# Shaping a minibinder for a phage neck protein

The starting design is a 64-residue minibinder that lies along a type I neck protein from an unclassified Caudoviricetes virus.

Target sequence: MRDMNELAEMLERGLEAWQSEIFEREALKIGRHAVDSVKAVTPVVTGHLRRNWYNEVTKEGNDYIIWIKNNVVYGPAVNYGRRTKNGGMTRGQYMLETGIENYKQSAYENDINAMILALQGAFNA

Starting binder: MSYALRERLEKDEDGNPVLIVDDFDAPVGVLRIKVGDKLIEIKAEKVEEDGKTRYKYVFKEVEV

Here is the predicted structure of the unmutated complex.
């Protein structure tokens, strides 16, 4: 029979792995929901810009980075505005910032609470 | 173009799990949740990290 310290370490390692899997799953869900919020405020004149919002999750040390991205070449001009040759400026739509703020004021709390509850379940496994 | 939400799961010096997330419109304070026959305390507070406001959630089993 292994001693109690060794058994406790084995259980703790299993708990940490479970918490990491839960965390990654919930991070992906957050990214999908944030993308949906950005899509909802993206101008619909061309469906191309709206369709090309996507998320990905990367890890940097202890941080999981939930990226909300769009690589459409004219996207920044629509989002931030563009200086014209006459010295004027087109008005930015700021759909990225607006969509993220809308998400943070609506579904983000629910998604964080779901992550908290899922992680709590792992305490008792 | 892109936006980044940062989420971190770590442990404090006592081994308590800590979740750190970006700021949002949520209350701070202490919440206690019964899980089976155990009582889990969740302490939520705003913290400042490199000029950015974030939320820190500490999960602690409470002995009663």
């Amino acid at each position: 029979m292994r001693d109690m310290n060794e058994l406790a370490e084995m259980l703790e390692r299993g708990l940490e792995a479970w918490q990491s899997e839960i965390f990654e799953r919930e991070a992906l869900k957050i990214g999908r929901h944030a993308v949906d919020s950005v899509k909802a405020v993206t101008p619909v004149v061309t469906g191309h810009l709206r369709r090309n919002w996507y998320n990905e999750v990367t890890k940097e040390g202890n941080d999981y980075i939930i990226w909300i991205k769009n690589n459409v070449v004219y996207g920044p001009a629509v989002n931030y505005g563009r200086r014209t040759k006459n010295g004027g400026m087109t008005r930015g739509q700021y759909m990225l910032e607006t969509g993220i703020e809308n998400y943070k004021q609506s579904a983000y709390e629910n998604d964080i609470n779901a992550m908290i509850l899922a992680l709590q379940g792992a305490f008792n496994a | 173009m892109s936006y980044a939400l940062r989420e971190r799961l770590e442990k404090d010096e006592d081994g308590n799990p800590v979740l750190i997330v970006d700021d949002f419109d949520a209350p701070v304070g202490v919440l206690r949740i019964k899980v089976g026959d155990k009582l889990i305390e969740i302490k939520a507070e705003k913290v400042e990290e490199d000029g950015k406001t974030r939320y820190k959630y500490v999960f602690k089993e409470v002995e009663v």

The binder's first strand pairs with a target strand through backbone hydrogen bonds to Y64, I66, I68 and N70. Its other strands rest against a target helix bearing I112, I116 and F123. All structures and effects on binding described here are computed, not measured in an experiment.

## 1. What does M1I do at the tip of the first strand?

M1I ranks lower than the starting design. The binder's methionine lies against target W53, G75, P76 and N79. Isoleucine keeps most of this, along with the backbone bond to target N70, but trades G75 for L96, while binder E7 loses its hydrogen bond to target Y108. A flexible, unbranched chain may fit here better.

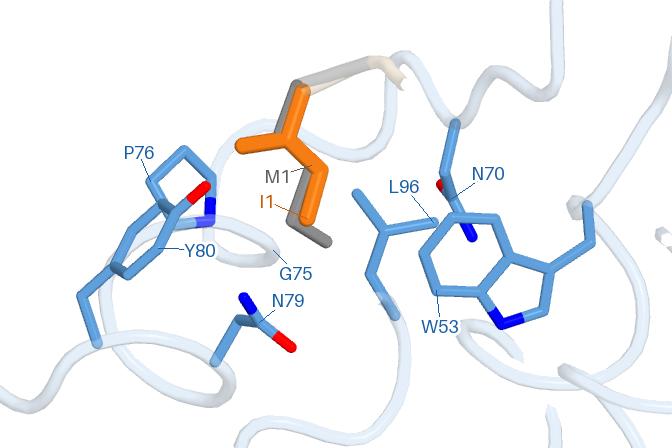
M1I near target W53, P76 and L96, with the old side chain gray, the new one orange and target residues blue. Dashes in these pictures mark polar contacts in a single prediction; the text counts only contacts that most of the models share.

## 2. How does F59I fare in the fifth strand?

F59I brings a predicted loss. The binder's phenylalanine spans target I116, Q120 and F123, whereas isoleucine no longer reaches F123. Other binder residues pick up contacts, but D22 loses its backbone bond to target Y108. The ring's reach toward another aromatic side chain probably matters.

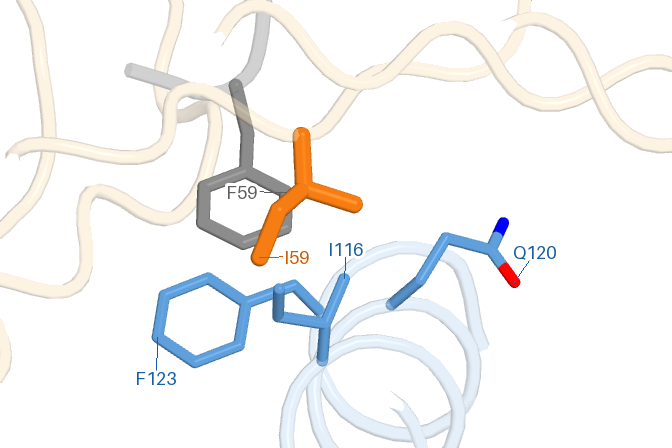
F59I beside target I116, Q120 and F123.

## 3. What follows when Y57F removes a hydroxyl?

With Y57F the modelled interface deteriorates sharply, and the binder cannot be placed reliably. Its tyrosine, in the fifth strand, rests on target I112 and I116 without hydrogen bonding to the target. Phenylalanine retains the ring, so these contacts leave the loss unexplained.

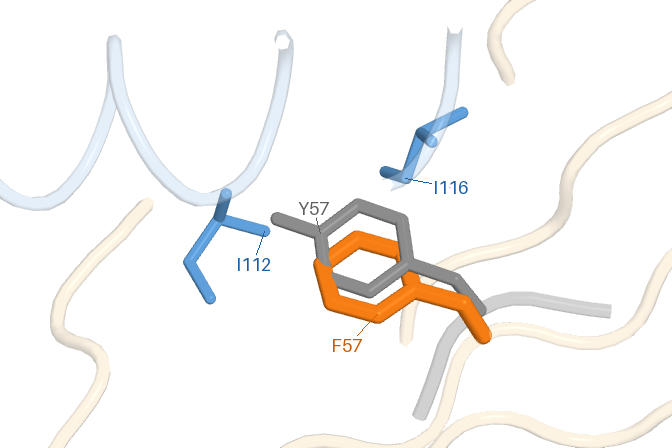
Y57F beside target I112 and I116.

## 4. What does I33Q change in the third strand?

I33Q leaves the ranking about level. The binder's isoleucine only grazes target Q120, while glutamine hydrogen bonds to it. That bond may simply repay the cost of taking polar groups out of water. The substitution is not kept.

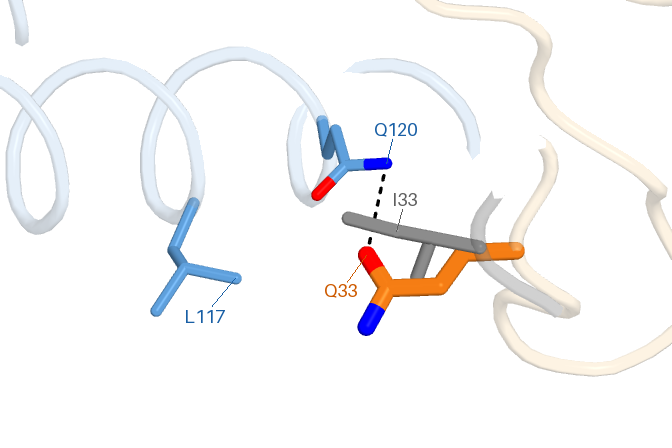
I33Q beside target L117 and Q120.

## 5. How does L9Y affect the first strand?

L9Y is expected to hurt badly. The binder's leucine nestles against target F23 and L119, and the tyrosine variant finds no dependable arrangement on the target. A larger, rigid side chain with a polar tip may be hard to accommodate among these nonpolar neighbors.

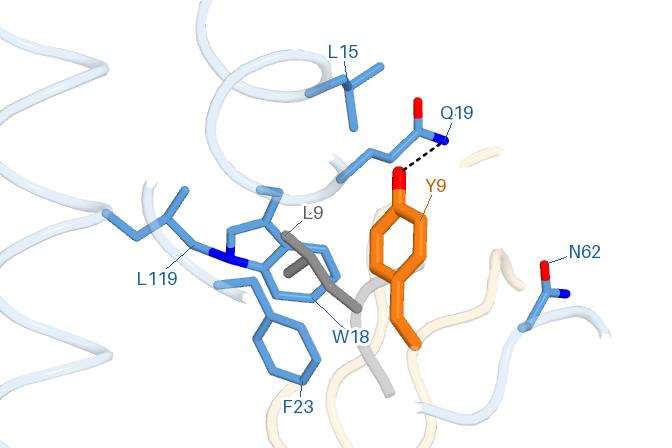
L9Y among target residues including F23 and L119.

## 6. What happens when R8Q removes a charge?

Predicted affinity decreases steeply with R8Q, and the binding position becomes uncertain. Binder R8, in the first strand, touches target N62 and forms a salt bridge with D63. Glutamine is shorter and neutral, so losing that attraction is a plausible cause.

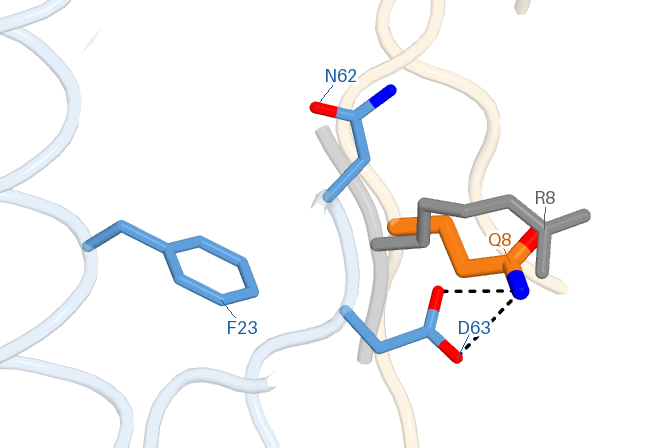
R8Q near target N62 and D63.

## 7. What comes of reversing a charge with E7K?

E7K ranks far lower, with no trustworthy model of the complex. The binder's glutamate lies against target F23 and I66, bonds to Y64 through its backbone and hydrogen bonds to Y108. Lysine cannot accept a hydrogen bond from the tyrosine hydroxyl, which may be what this site needs.

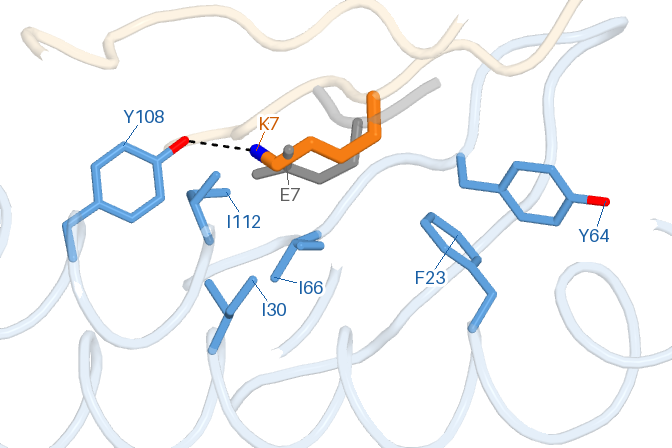
E7K near target F23, Y64, I66 and Y108.

## 8. What effect does Y3V have on the paired strand?

Y3V produces a large predicted loss and leaves the binder's placement unresolved. Besides its backbone bond to target I68, binder Y3 covers target L96 and I100 and hydrogen bonds to K104. Valine suits strands, but probably falls short of these helix residues, and it has no hydroxyl.

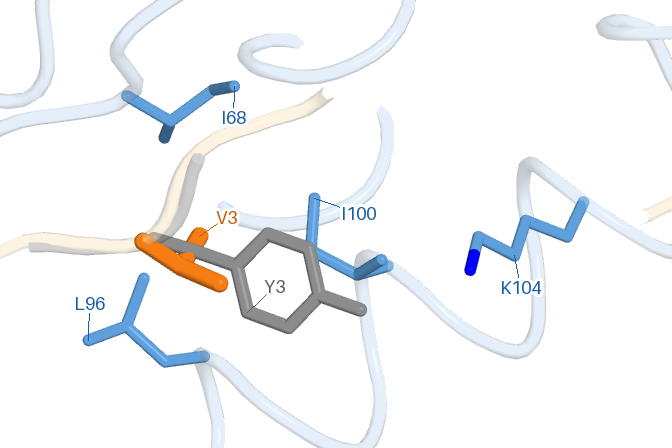
Y3V beside target I68, L96, I100 and K104.

## 9. What does P17L do in the second strand?

The modelled interface improves greatly with P17L. The binder's proline touches target F123, and leucine reaches both F123 and L11. Nearby, binder L9 gains target L15 and binder I33 gains F123, although binder L9 and L19 leave target F23. Leucine probably fills this nonpolar patch better, and it restores a backbone NH that may steady the strand. This variant becomes the best design so far, and the next substitutions build on it.

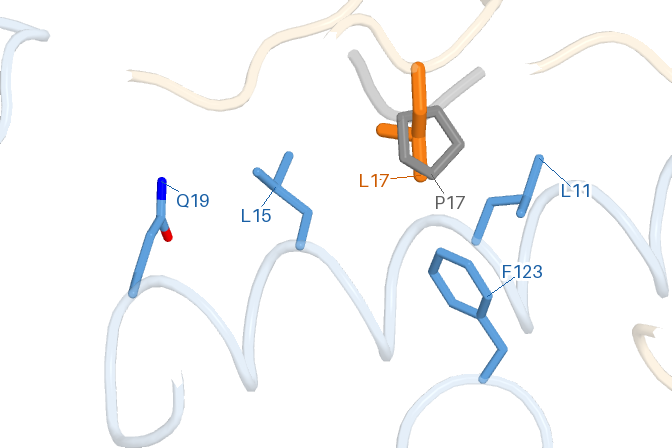
P17L near target L11, L15 and F123.

## 10. How does the nonpolar substitution E7L compare?

E7L ranks far below the best design so far. Leucine keeps the contact with target F23 and the backbone bond to Y64, and adds I66 and M115, but gives up glutamate's hydrogen bond to Y108. Binder Y3 also loses its bond to target K104. Together with E7K, this suggests that the site needs an acceptor more than extra nonpolar contact.

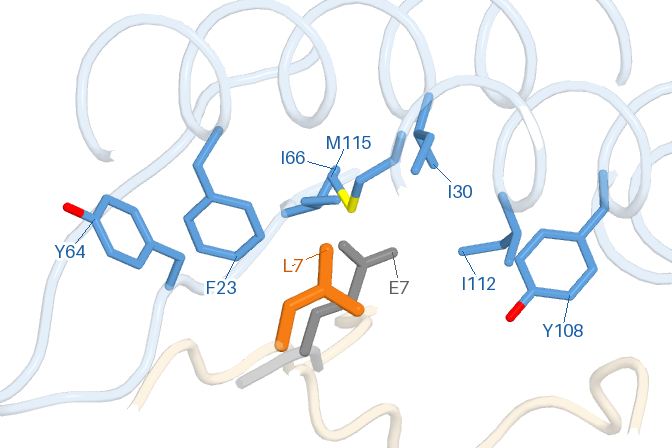
E7L near target F23, I66, Y108 and M115.

## 11. What happens when G36L adds a side chain to a loop?

G36L is expected to hurt considerably. The binder's glycine makes a backbone hydrogen bond to target N124, which leucine merely brushes. Binder K34 loses its backbone bond to target Q120, and binder V35 leaves target L7. The turn may depend on a shape that glycine adopts more easily.

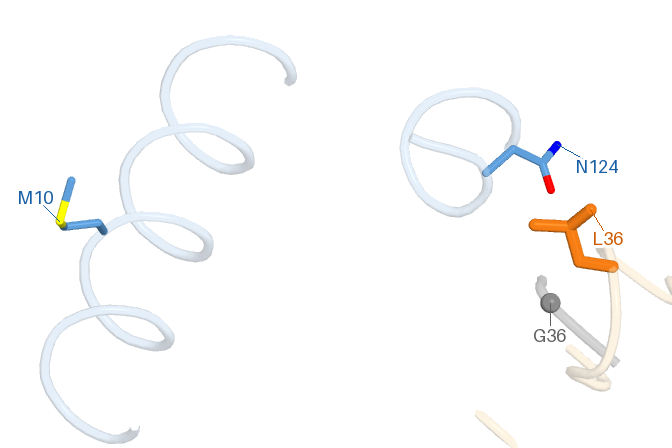
G36L beside target M10 and N124.

## 12. And what about G29F in a different loop?

G29F makes little predicted difference. This binder glycine has no lasting contact with the target, and phenylalanine only skims target E109. Binder L17 gains target L15, but the new ring appears to have little to settle against. The substitution is not carried forward.

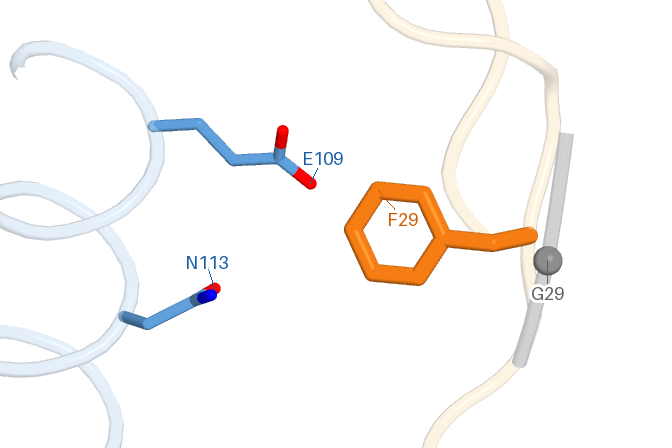
G29F near target E109 and N113.

## 13. How does A4V sit against the target's strand?

A4V causes a large drop in predicted affinity. The binder's alanine touches target W67, and valine touches both W67 and I65. However, binder Y3 and F24 lose their contacts with target K104, and binder I33 leaves target F123. The added bulk may nudge the binder out of its preferred position.

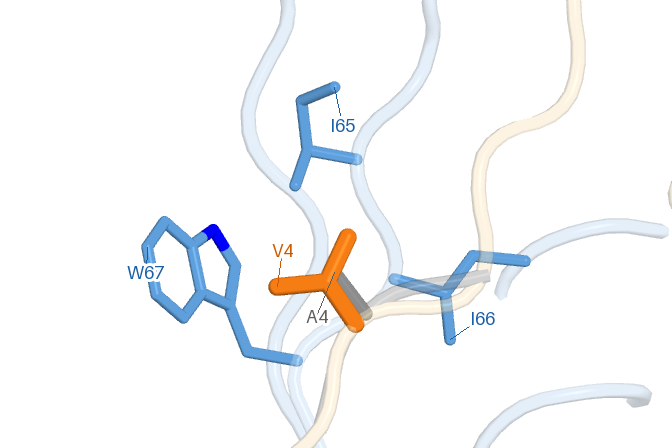
A4V beside target I65, I66 and W67.

## 14. What results from lengthening a side chain with L5M?

The L5M variant ranks much lower. The binder's leucine rests on target I68, whereas methionine reaches I30, I66, Y103 and K104. Both keep the backbone bond to I66. Farther away, binder L17 and F59 lose target F123 and binder L9 loses target L119, so the longer reach may come at the expense of that nonpolar patch.

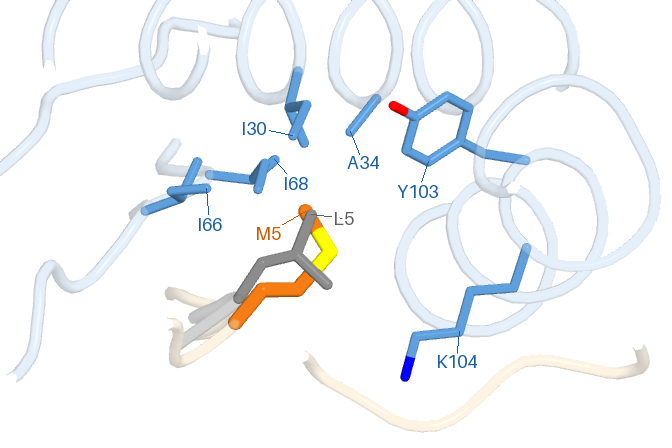
L5M among target I30, I66, I68, Y103 and K104.

## 15. What does R6Y do opposite the target's acidic residues?

R6Y weakens the modelled interface substantially. Binder R6 forms salt bridges with target E60 and D63 and lies against I65. Tyrosine only touches and hydrogen bonds to D63, and binder K11 loses its salt bridge to target E12. A neutral ring seems a poor replacement for a positive charge here.

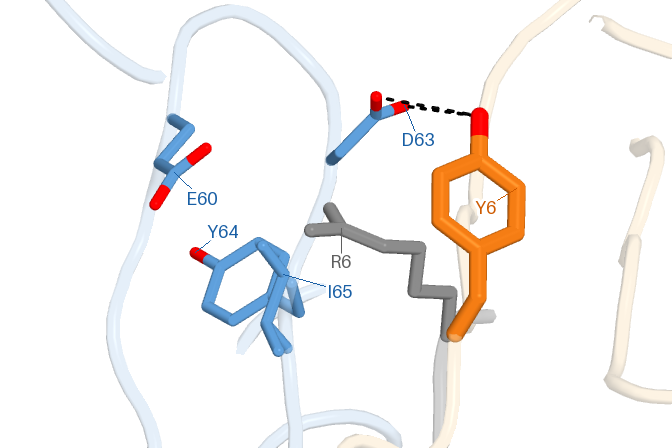
R6Y beside target E60, D63 and I65.

## 16. How does V21L play out in the second strand?

A large predicted loss follows V21L, and no convincing bound arrangement emerges. The binder's valine sits against target I112. Leucine is longer and less inclined to form strands, so crowding or a disturbed sheet could be responsible, though the contacts cannot settle this.

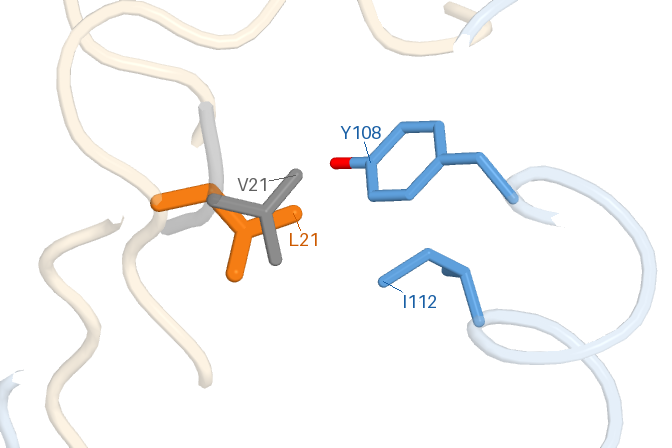
V21L beside target Y108 and I112.

## 17. What does A26R change in the loop after the second strand?

Predicted affinity increases with A26R. The binder's alanine hardly meets target E109, while arginine forms a salt bridge with it and hydrogen bonds to the backbone of target Q105. Binder F24 trades target K104 for I112, and binder D25 comes near the like-charged target E101. The new polar bonds apparently outweigh any repulsion, and the substitution is kept.

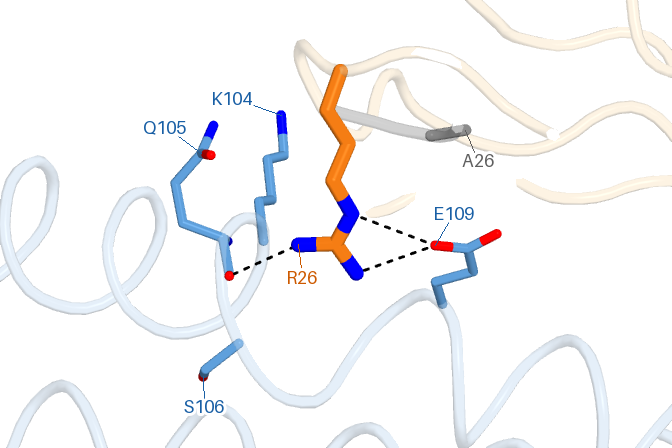
A26R near target Q105 and E109, with the old binder laid onto the new pose.

## What does this target want from a binder?

The best design overall carries P17L and A26R. It ranks far higher than the start, with a confidently predicted interface.

Final binder: MSYALRERLEKDEDGNLVLIVDDFDRPVGVLRIKVGDKLIEIKAEKVEEDGKTRYKYVFKEVEV

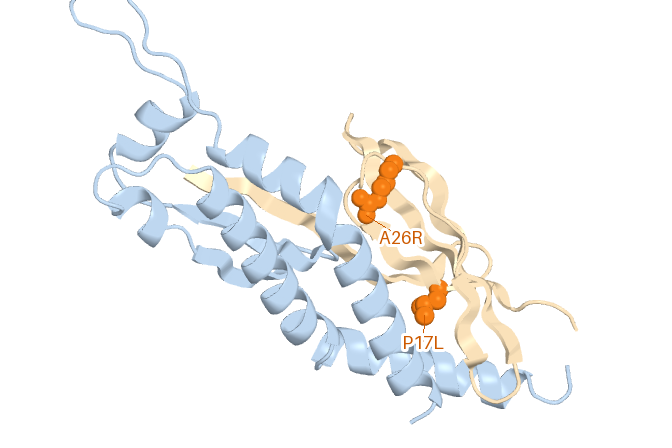
The final complex, with the target pale blue, the binder pale orange and side chains that differ from the start as orange spheres.

The predictions favor a first strand paired with the target's strand and lined with closely fitting side chains. On the binder, that means flexible M1, aromatic Y3, small A4 and leucines at 5 and 9. Arginines at 6 and 8 meet the acidic patch at target E60 and D63, and binder E7 supplies a hydrogen bond partner for target Y108.

Along the target's helices, the predictions favor binder L17 and F59 against target F123, compact V21 and the tyrosine at 57 against target I112, and R26 opposite target E109. Glycine at binder position 36 preserves the backbone bond to target N124, while positions 29 and 33 tolerate the substitutions tried without predicted benefit.

The changes to avoid are removing the first strand's charges, trimming aromatic side chains at the interface and adding bulk where the fit already appears snug. Extra local contact is not enough: the predicted gains come where a longer side chain reaches a chemically matching surface and most of the interface stays in place.